# Side-chain changes in a minibinder against a DUF4194 protein

A tyrosine flanked by leucine, isoleucine and valine side chains marks the largely helical site studied here, on a DUF4194 domain-containing protein from Bacteroidota. All structures and binding effects described below were predicted by computation, and none was measured.

Target sequence: MENANANYPFLNSEQATKYFADADIALKQGRHIQDFGTDIRLFSFIDEFYDKGLEDYYKQFFGMNLVSDKSDNGKFYYLDFPDDGKGKFGKENRSKELEDDKVIFAILFLNLYKERFFEQKEFTWQELEQIFKEGEHKELWQNILFSKVKQNYTPREEQEVKDKVRRILSDFEKLGWIVFKNQEEIQFEVLPSIERISKLYGDVIDNLESIEEYLNNEQLS

Starting binder: MTKKERLMRMFDERGEESRDRRISQMYFLAYQAVENSPDDPDEDVDDIRQKIKALFEFFKKILRI

Predicted complex (target, then binder):
Amino acid sequence: MENANANYPFLNSEQATKYFADADIALKQGRHIQDFGTDIRLFSFIDEFYDKGLEDYYKQFFGMNLVSDKSDNGKFYYLDFPDDGKGKFGKENRSKELEDDKVIFAILFLNLYKERFFEQKEFTWQELEQIFKEGEHKELWQNILFSKVKQNYTPREEQEVKDKVRRILSDFEKLGWIVFKNQEEIQFEVLPSIERISKLYGDVIDNLESIEEYLNNEQLS
Amino acid sequence: MTKKERLMRMFDERGEESRDRRISQMYFLAYQAVENSPDDPDEDVDDIRQKIKALFEFFKKILRI
């Protein structure tokens, strides 16, 4: 058998001794690692060794793709898991699929990220609340968040929704899609890695058109 | 069963039958978008259809790059 370090040169580096375990754990937990904040050193390690055995390591031993991806505003890395969970981390170990009720929030945050084309991508609870209550799709948001569309909600209902959204944002922070500036008050920045949502859902557009055509055809029949 | 209830049942069934989880999630969102909508007696899933179309146009606008 060939020398493993010859096939996986990153194993010979001092940086692997310091950063590989932490990078590996974060990637396997579904985190998108970019050149920002506390991830700077993990990013530098992954970026330097991507072509020096790291990509091949994940493919060869786990059946996973270490993806180098970028937005207009930066590069990021993540592990792409098989859709049916048949890699080494099958559905029992770790399939990092987005939960059904979180999909609409991921799409919202991608929209917010794109709307601030030349500005800081920082947002507040008050801005989210305005979208949920006064925005173009407010009935959808109120149905999802409050389980019922009403003109008025109690202070308790309002606080429960804020707590739910804070929890969703906390989960997205673990994925590297946002970072809190203030978790209690809900102040956060949306990170370039949110653009992965376009790759995850972009080709679904044709299926949306098929559903719309079905609805139209039943009218005509 | 009302026309709204039949439509919601169709979304639920097609979502469960879909092999592509992302398609299943789109049916879930369509279901959520209309669950609490009023039910109209005749051709009147019109409000429901418009809500679904508006939601999907919103998604298409955001997801296209």

The binder had three helices and 65 residues, so all higher residue numbers belong to the target. Each design was made from, and compared with, the best so far, called the template.

## 1. Positions 53, 56 and 63

Lys53Arg, Phe56Lys and Leu63Ile altered the third helix. Lys53 had grazed Glu212, Phe56 had rested on Leu208, Ile211 and Glu212, and Leu63 on Ile197 and Tyr201. The design ranked far worse, with no reliable pose. A charge replacing Phe56 on a largely nonpolar surface was a plausible cause.

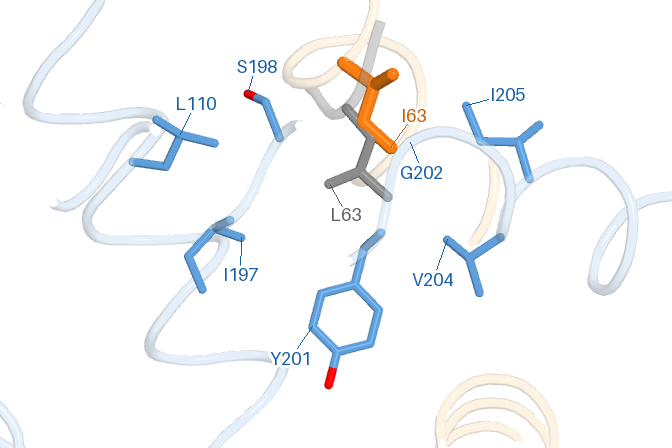
Leu63Ile near Ile197, Tyr201 and Ile205, with the old side chain gray, the new one orange and target residues blue. Only one of the repeated predictions is pictured each time, with dashes for its possible hydrogen bonds; the text follows the consensus of the predictions, so the two can differ.

## 2. Positions 23, 54 and 62

Ile23Gln changed a second-helix contact with Val204 and Asn207. In the third helix, Ala54Glu replaced a residue skimming His137, and Ile62Thr one lying against Ile107, Leu110 and Asn111. Predicted affinity increased, and this became the template. Gln23 retained Asn207, while Glu54 found no steady partner. Thr62 preserved the packing and added a hydrogen bond to Asn111, which may explain the gain, although no change was tested alone.

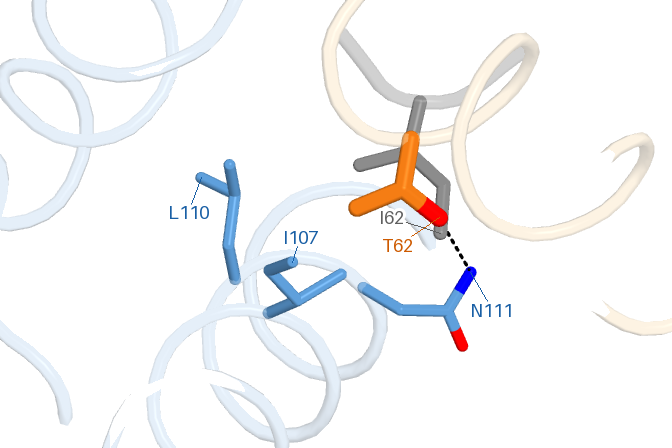
Ile62Thr beside Ile107, Leu110 and Asn111.

## 3. Positions 26, 45 and 64

Met26Glu replaced a second-helix residue nestled against Tyr201, Val204 and Leu208. Val45Thr and Arg64Phe lay in loops, where Val45 had brushed Leu220 and the Arg64 backbone had bonded to Lys114. The result was far inferior by the score and could not be placed confidently. Burying a carboxylate among Met26's hydrophobic partners was probably costly.

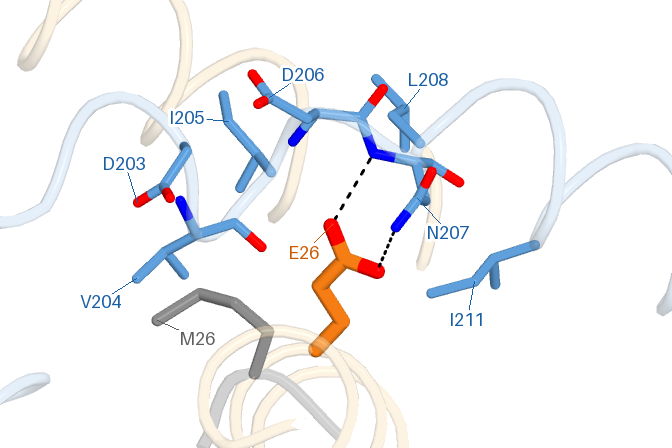
Met26Glu near Val204, Ile205 and Leu208.

## 4. Positions 21, 22 and 65

Arg21Trp and Arg22Ala removed second-helix arginines that had formed salt bridges with Glu97 and Asp203, respectively. Ile65Gln changed the terminal residue, which had touched Ser198. The ranking was essentially unchanged, and the template stayed. Trp21 lay against Glu97 and Tyr201, Ala22 against Tyr201, and Gln65 against Lys114. The salt bridges seemed dispensable, or else the new packing offset their loss.

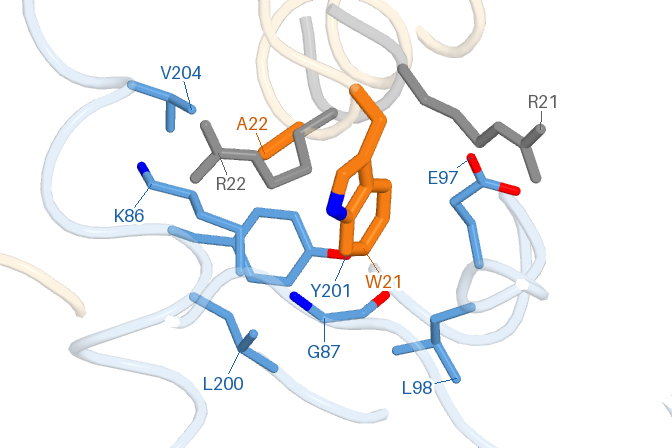
Arg22Ala and Arg21Trp near Glu97, Leu200 and Tyr201.

## 5. Positions 22, 27 and 58

Arg22Leu was combined with two aromatic exchanges, Tyr27Phe and Phe58Tyr. Besides its salt bridge, Arg22 had contacted Leu200, Tyr201 and Val204. Tyr27 had met Ile211, and Phe58 had met Leu108, Asn111, His137 and Leu140. Predicted affinity held about level, leaving the template in place. Leu22 reached Val103 and Ile107, and both rings kept their partners, suggesting that a hydroxyl mattered little on either.

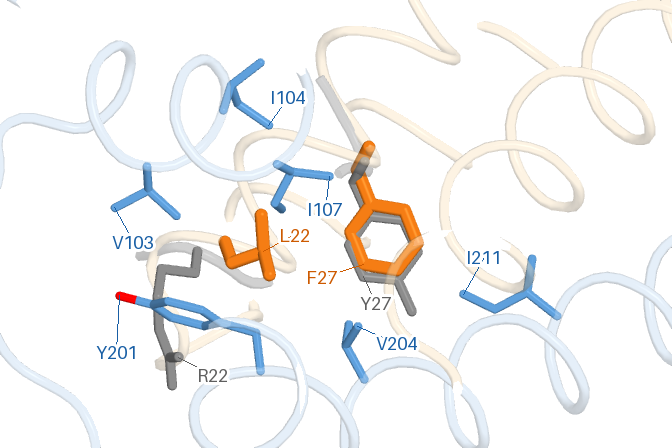
Arg22Leu and Tyr27Phe near Val103, Tyr201 and Ile211, with the old binder laid onto the new pose.

## 6. Positions 7, 58 and 59

Leu7Val shortened a first-helix contact with Leu220. Phe58Asp and Phe59Glu made acids of adjacent third-helix rings, the former beside Leu108 and Leu140, the latter on Ile104, Ile107 and Leu208. Predicted affinity decreased sharply, and no dependable pose emerged. The acids would presumably have shed their water without finding compensating charges.

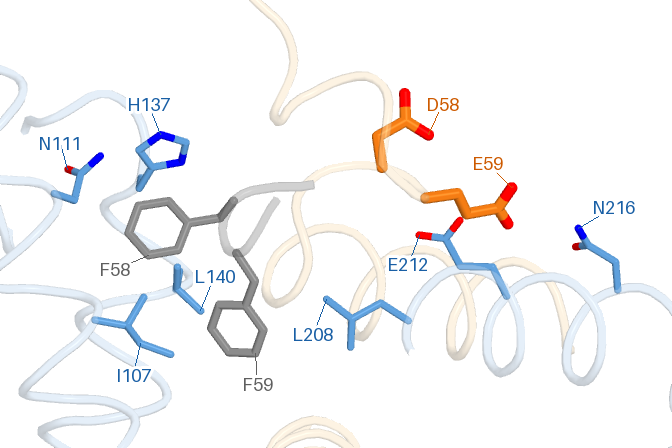
Phe59Glu and Phe58Asp near Ile107, Leu140 and Leu208, with the variant laid onto the earlier pose.

## 7. Positions 29 and 59

Leu29Phe enlarged a second-helix residue touching Ile104, and Phe59Lys replaced the ring that shared this partner. The design ranked far worse and its position was uncertain. A positive charge probably suited this nonpolar patch no better than a negative one, though crowding by Phe29 was also possible.

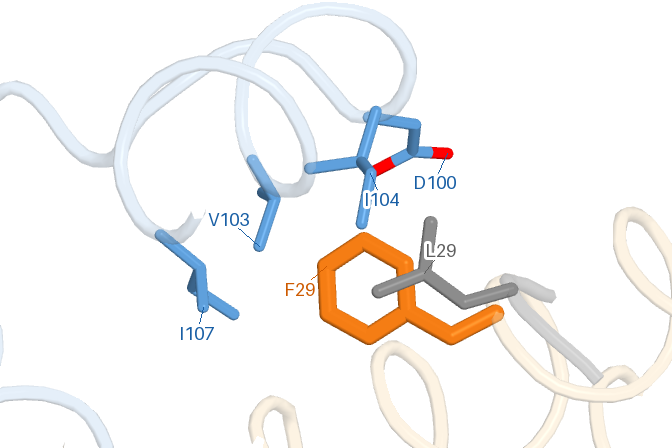
Leu29Phe near Val103 and Ile104, with the variant laid onto the earlier pose.

## 8. Positions 27, 52 and 59

Tyr27Phe, Ile52Pro and Phe59Arg changed residues resting on Ile211, Leu215 and the Ile104 patch, respectively. This combination was far inferior by the score and lacked a credible pose. Phe27 had been tolerated earlier, so suspicion fell on the charged Arg59 and on proline, which disrupts helical hydrogen bonding.

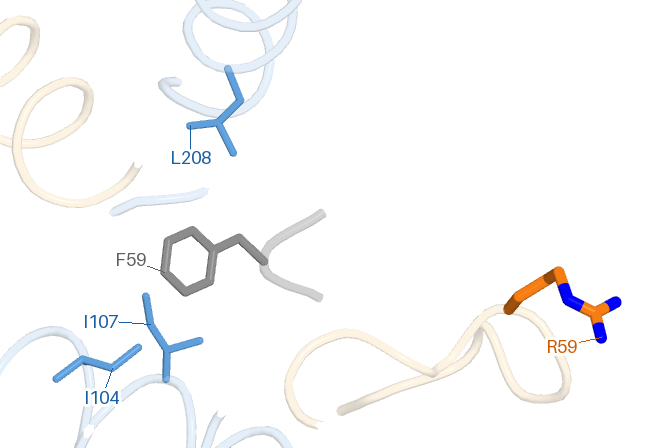
Phe59Arg near Ile104, Ile107 and Leu208, with the variant laid onto the earlier pose.

## 9. Positions 14, 49 and 51

Arg14Leu changed a first-helix residue grazing Ser210 and Tyr214. In the third helix, Arg49Lys replaced a hydrogen-bond donor to the Leu215 and Glu218 backbones, and Lys51Leu a residue with no steady contact in the template. The design ranked better and all three changes were carried forward. Leu14 leaned on Tyr214, Lys49 kept the Leu215 bond, and Leu51 settled against Glu139, Leu140 and Asn143. The added nonpolar packing was a likely contributor.

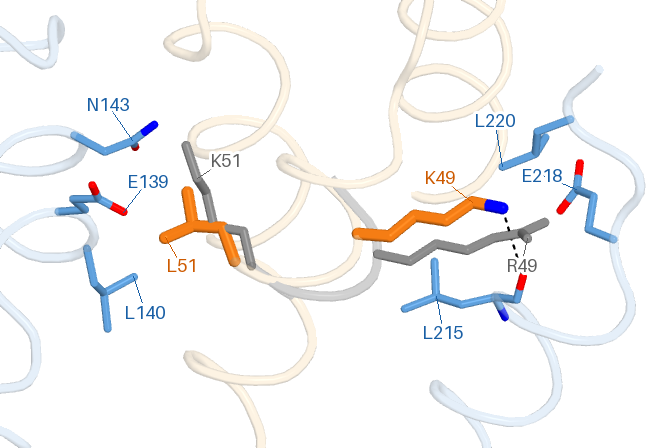
Arg49Lys and Lys51Leu near Glu139, Leu140, Asn143 and Leu215.

## 10. Positions 3, 11 and 20

Lys3Trp and Phe11Met altered the first helix, where Lys3 had touched Leu220 and Ser221, and Phe11 had touched Ile211. Asp20Val changed a loop residue skimming Val204. Predicted affinity decreased greatly, with no trustworthy pose. These modest contacts did not explain so large a loss.

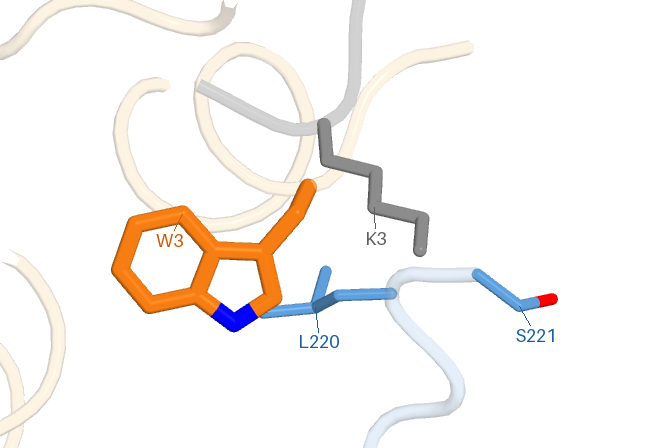
Lys3Trp near Leu220 and Ser221, with the variant laid onto the earlier pose.

## 11. Positions 55, 58 and 64

Leu55Ser removed a third-helix leucine lying on Leu140, and Phe58Glu a ring now surrounded by Ile107, Leu108, Asn111, His137 and Trp141. Arg64Met changed the loop residue whose backbone bonded to Lys114. The design ranked far worse and was not docked with confidence. Serine and glutamate probably gave poor cover to this hydrophobic surface.

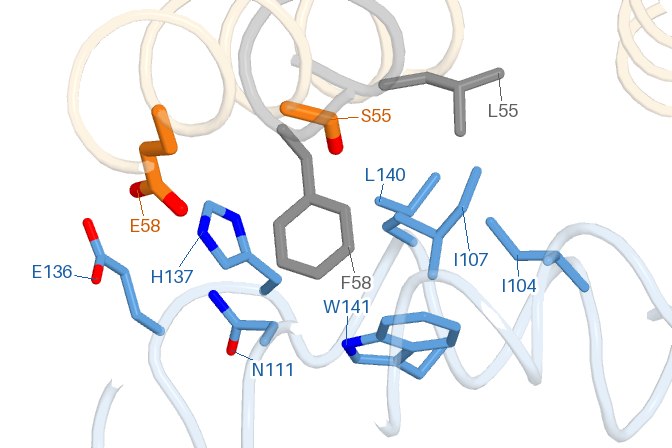
Phe58Glu and Leu55Ser near His137, Leu140 and Trp141, with the variant laid onto the earlier pose.

## 12. Positions 28, 52 and 54

Phe28Asn, Ile52Leu and Glu54Pro changed residues packed against Asp100, Leu215 and His137, respectively, with Glu54 by now also hydrogen-bonded to its partner. By the score, the result was far inferior. Asn28 bonded to Asp100, but Leu52 scarcely reached Leu215 and Pro54 lost the His137 bond. Looser packing and a proline within the third helix may both have contributed.

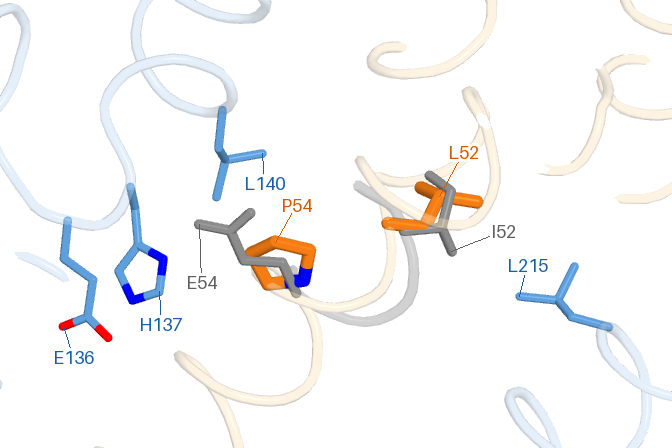
Glu54Pro and Ile52Leu near His137, Leu140 and Leu215.

## 13. Positions 53 and 58

Lys53Ile replaced a lysine then lying on Leu215, and Phe58Ile replaced the ring between Ile107 and Trp141. The design ranked about equally, and the template was retained. Ile53 touched Glu212 and Leu215, whereas Ile58 kept only His137. Position 58 apparently tolerated a smaller hydrophobic residue, unless Ile53 compensated.

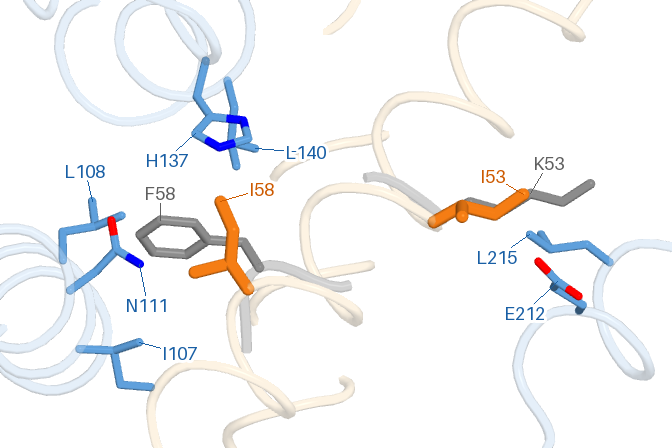
Phe58Ile and Lys53Ile near Leu108, His137, Glu212 and Leu215.

## 14. Positions 22 and 54

Arg22His replaced the arginine spanning Leu200, Tyr201, Asp203 and Val204, and Glu54Ser shortened the partner of His137. The design was superior by the score and became the template. His22 lost the salt bridge but kept the hydrogen bond to the Leu200 backbone and packed against Leu200 and Tyr201. Ser54 still bonded to His137. Removing a negative charge near Glu136 and Glu139 may have helped, but the contacts offered no clear explanation.

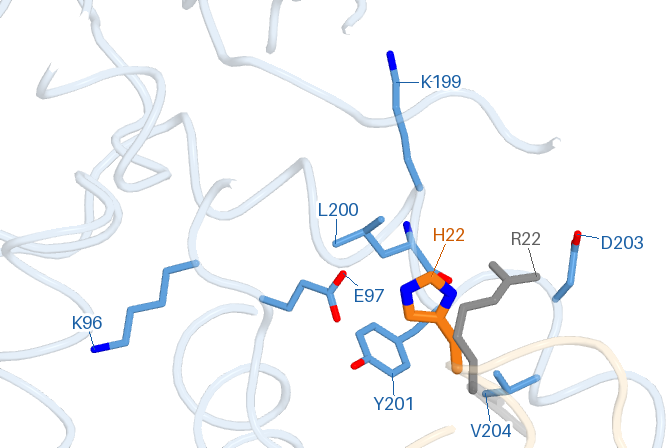
Arg22His near Leu200, Tyr201 and Asp203.

## 15. Positions 25, 59 and 62

Gln25Asn shortened a second-helix residue hydrogen-bonded to Asp100, Tyr201 and the Leu98 backbone. Phe59His placed a polar ring where Phe59 had met Ile104, Ile107 and Val204, and Thr62Phe removed the hydroxyl bonded to Asn111. Predicted affinity decreased steeply, and the pose was unresolved. Lost reach, added polarity and excess bulk were each possible causes.

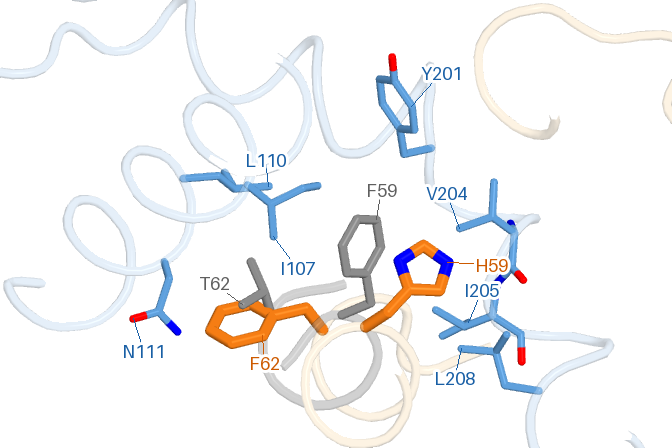
Thr62Phe and Phe59His near Ile107, Asn111 and Val204, with the variant laid onto the earlier pose.

## 16. Positions 25, 51 and 63

Gln25Arg changed the same hydrogen-bonding glutamine. Leu51Ser removed the leucine beside Leu140, and Leu63Tyr enlarged a residue fitted against Ile107, Tyr201 and Ile205. The design ranked far worse, without a convincing pose. Arginine cannot accept hydrogen bonds as glutamine does, and tyrosine may have been too large, but the effects could not be separated.

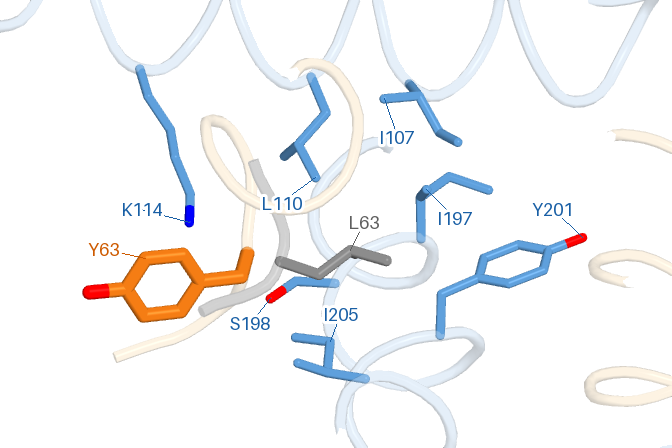
Leu63Tyr near Ile107, Tyr201 and Ile205.

## 17. Positions 10, 22 and 59

Met10Phe changed a first-helix contact with Tyr214, His22Arg restored arginine beside Leu200 and Tyr201, and Phe59Val shrank the residue on Ile104, Ile107 and Val204. Predicted affinity barely moved, so the template stood. Phe10 added Ile211, Arg22 packed as histidine had, and Val59 touched Ile107 and Leu208. Nonpolar character seemed to matter more than a ring at position 59.

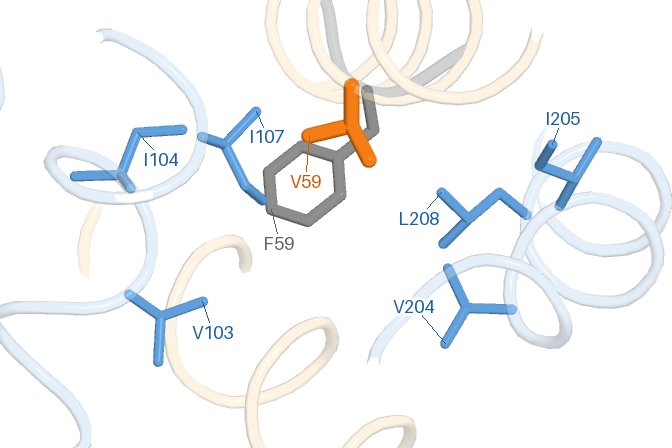
Phe59Val near Ile104, Ile107 and Leu208.

## The final design

Design 14 was the best overall, ranking far better than the start with a confidently predicted interface. It carried Arg14Leu, Arg22His, Ile23Gln, Arg49Lys, Lys51Leu, Ala54Ser and Ile62Thr.

Final binder: MTKKERLMRMFDELGEESRDRHQSQMYFLAYQAVENSPDDPDEDVDDIKQLIKSLFEFFKKTLRI

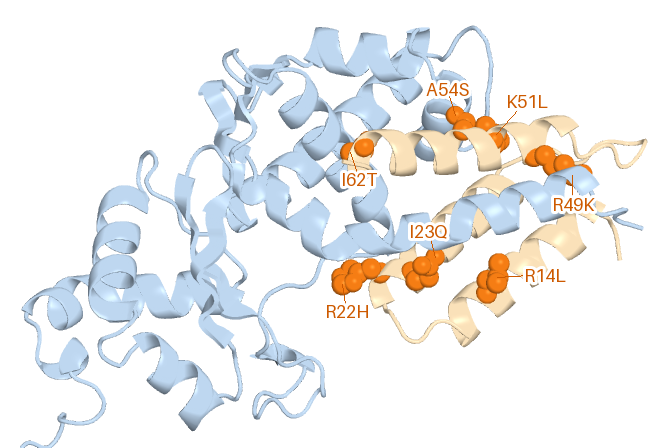
The final complex, with the target pale blue, the binder pale orange and side chains that differ from the start as orange spheres.

## What the target wants from a binder

The predictions favored hydrophobic side chains at binder positions 26, 55, 56, 58, 59 and 63, covering the target's Ile104, Ile107, Leu108, Leu140, Tyr201, Val204 and Leu208. Smaller nonpolar residues were tolerated at 58 and 59, and leucine at 51 accompanied a gain. Around this core, the favored design offered hydrogen bonds from Gln25 to Asp100 and Tyr201, from Ser54 to His137 and from Thr62 to Asn111. Position 22 accepted varied side chains.

Because changes always came in groups, the cautions remain inferences. The predictions argued against charge at 26, 56, 58 or 59, proline in the third helix, bulky rings at 62 or 63, and replacing Gln25.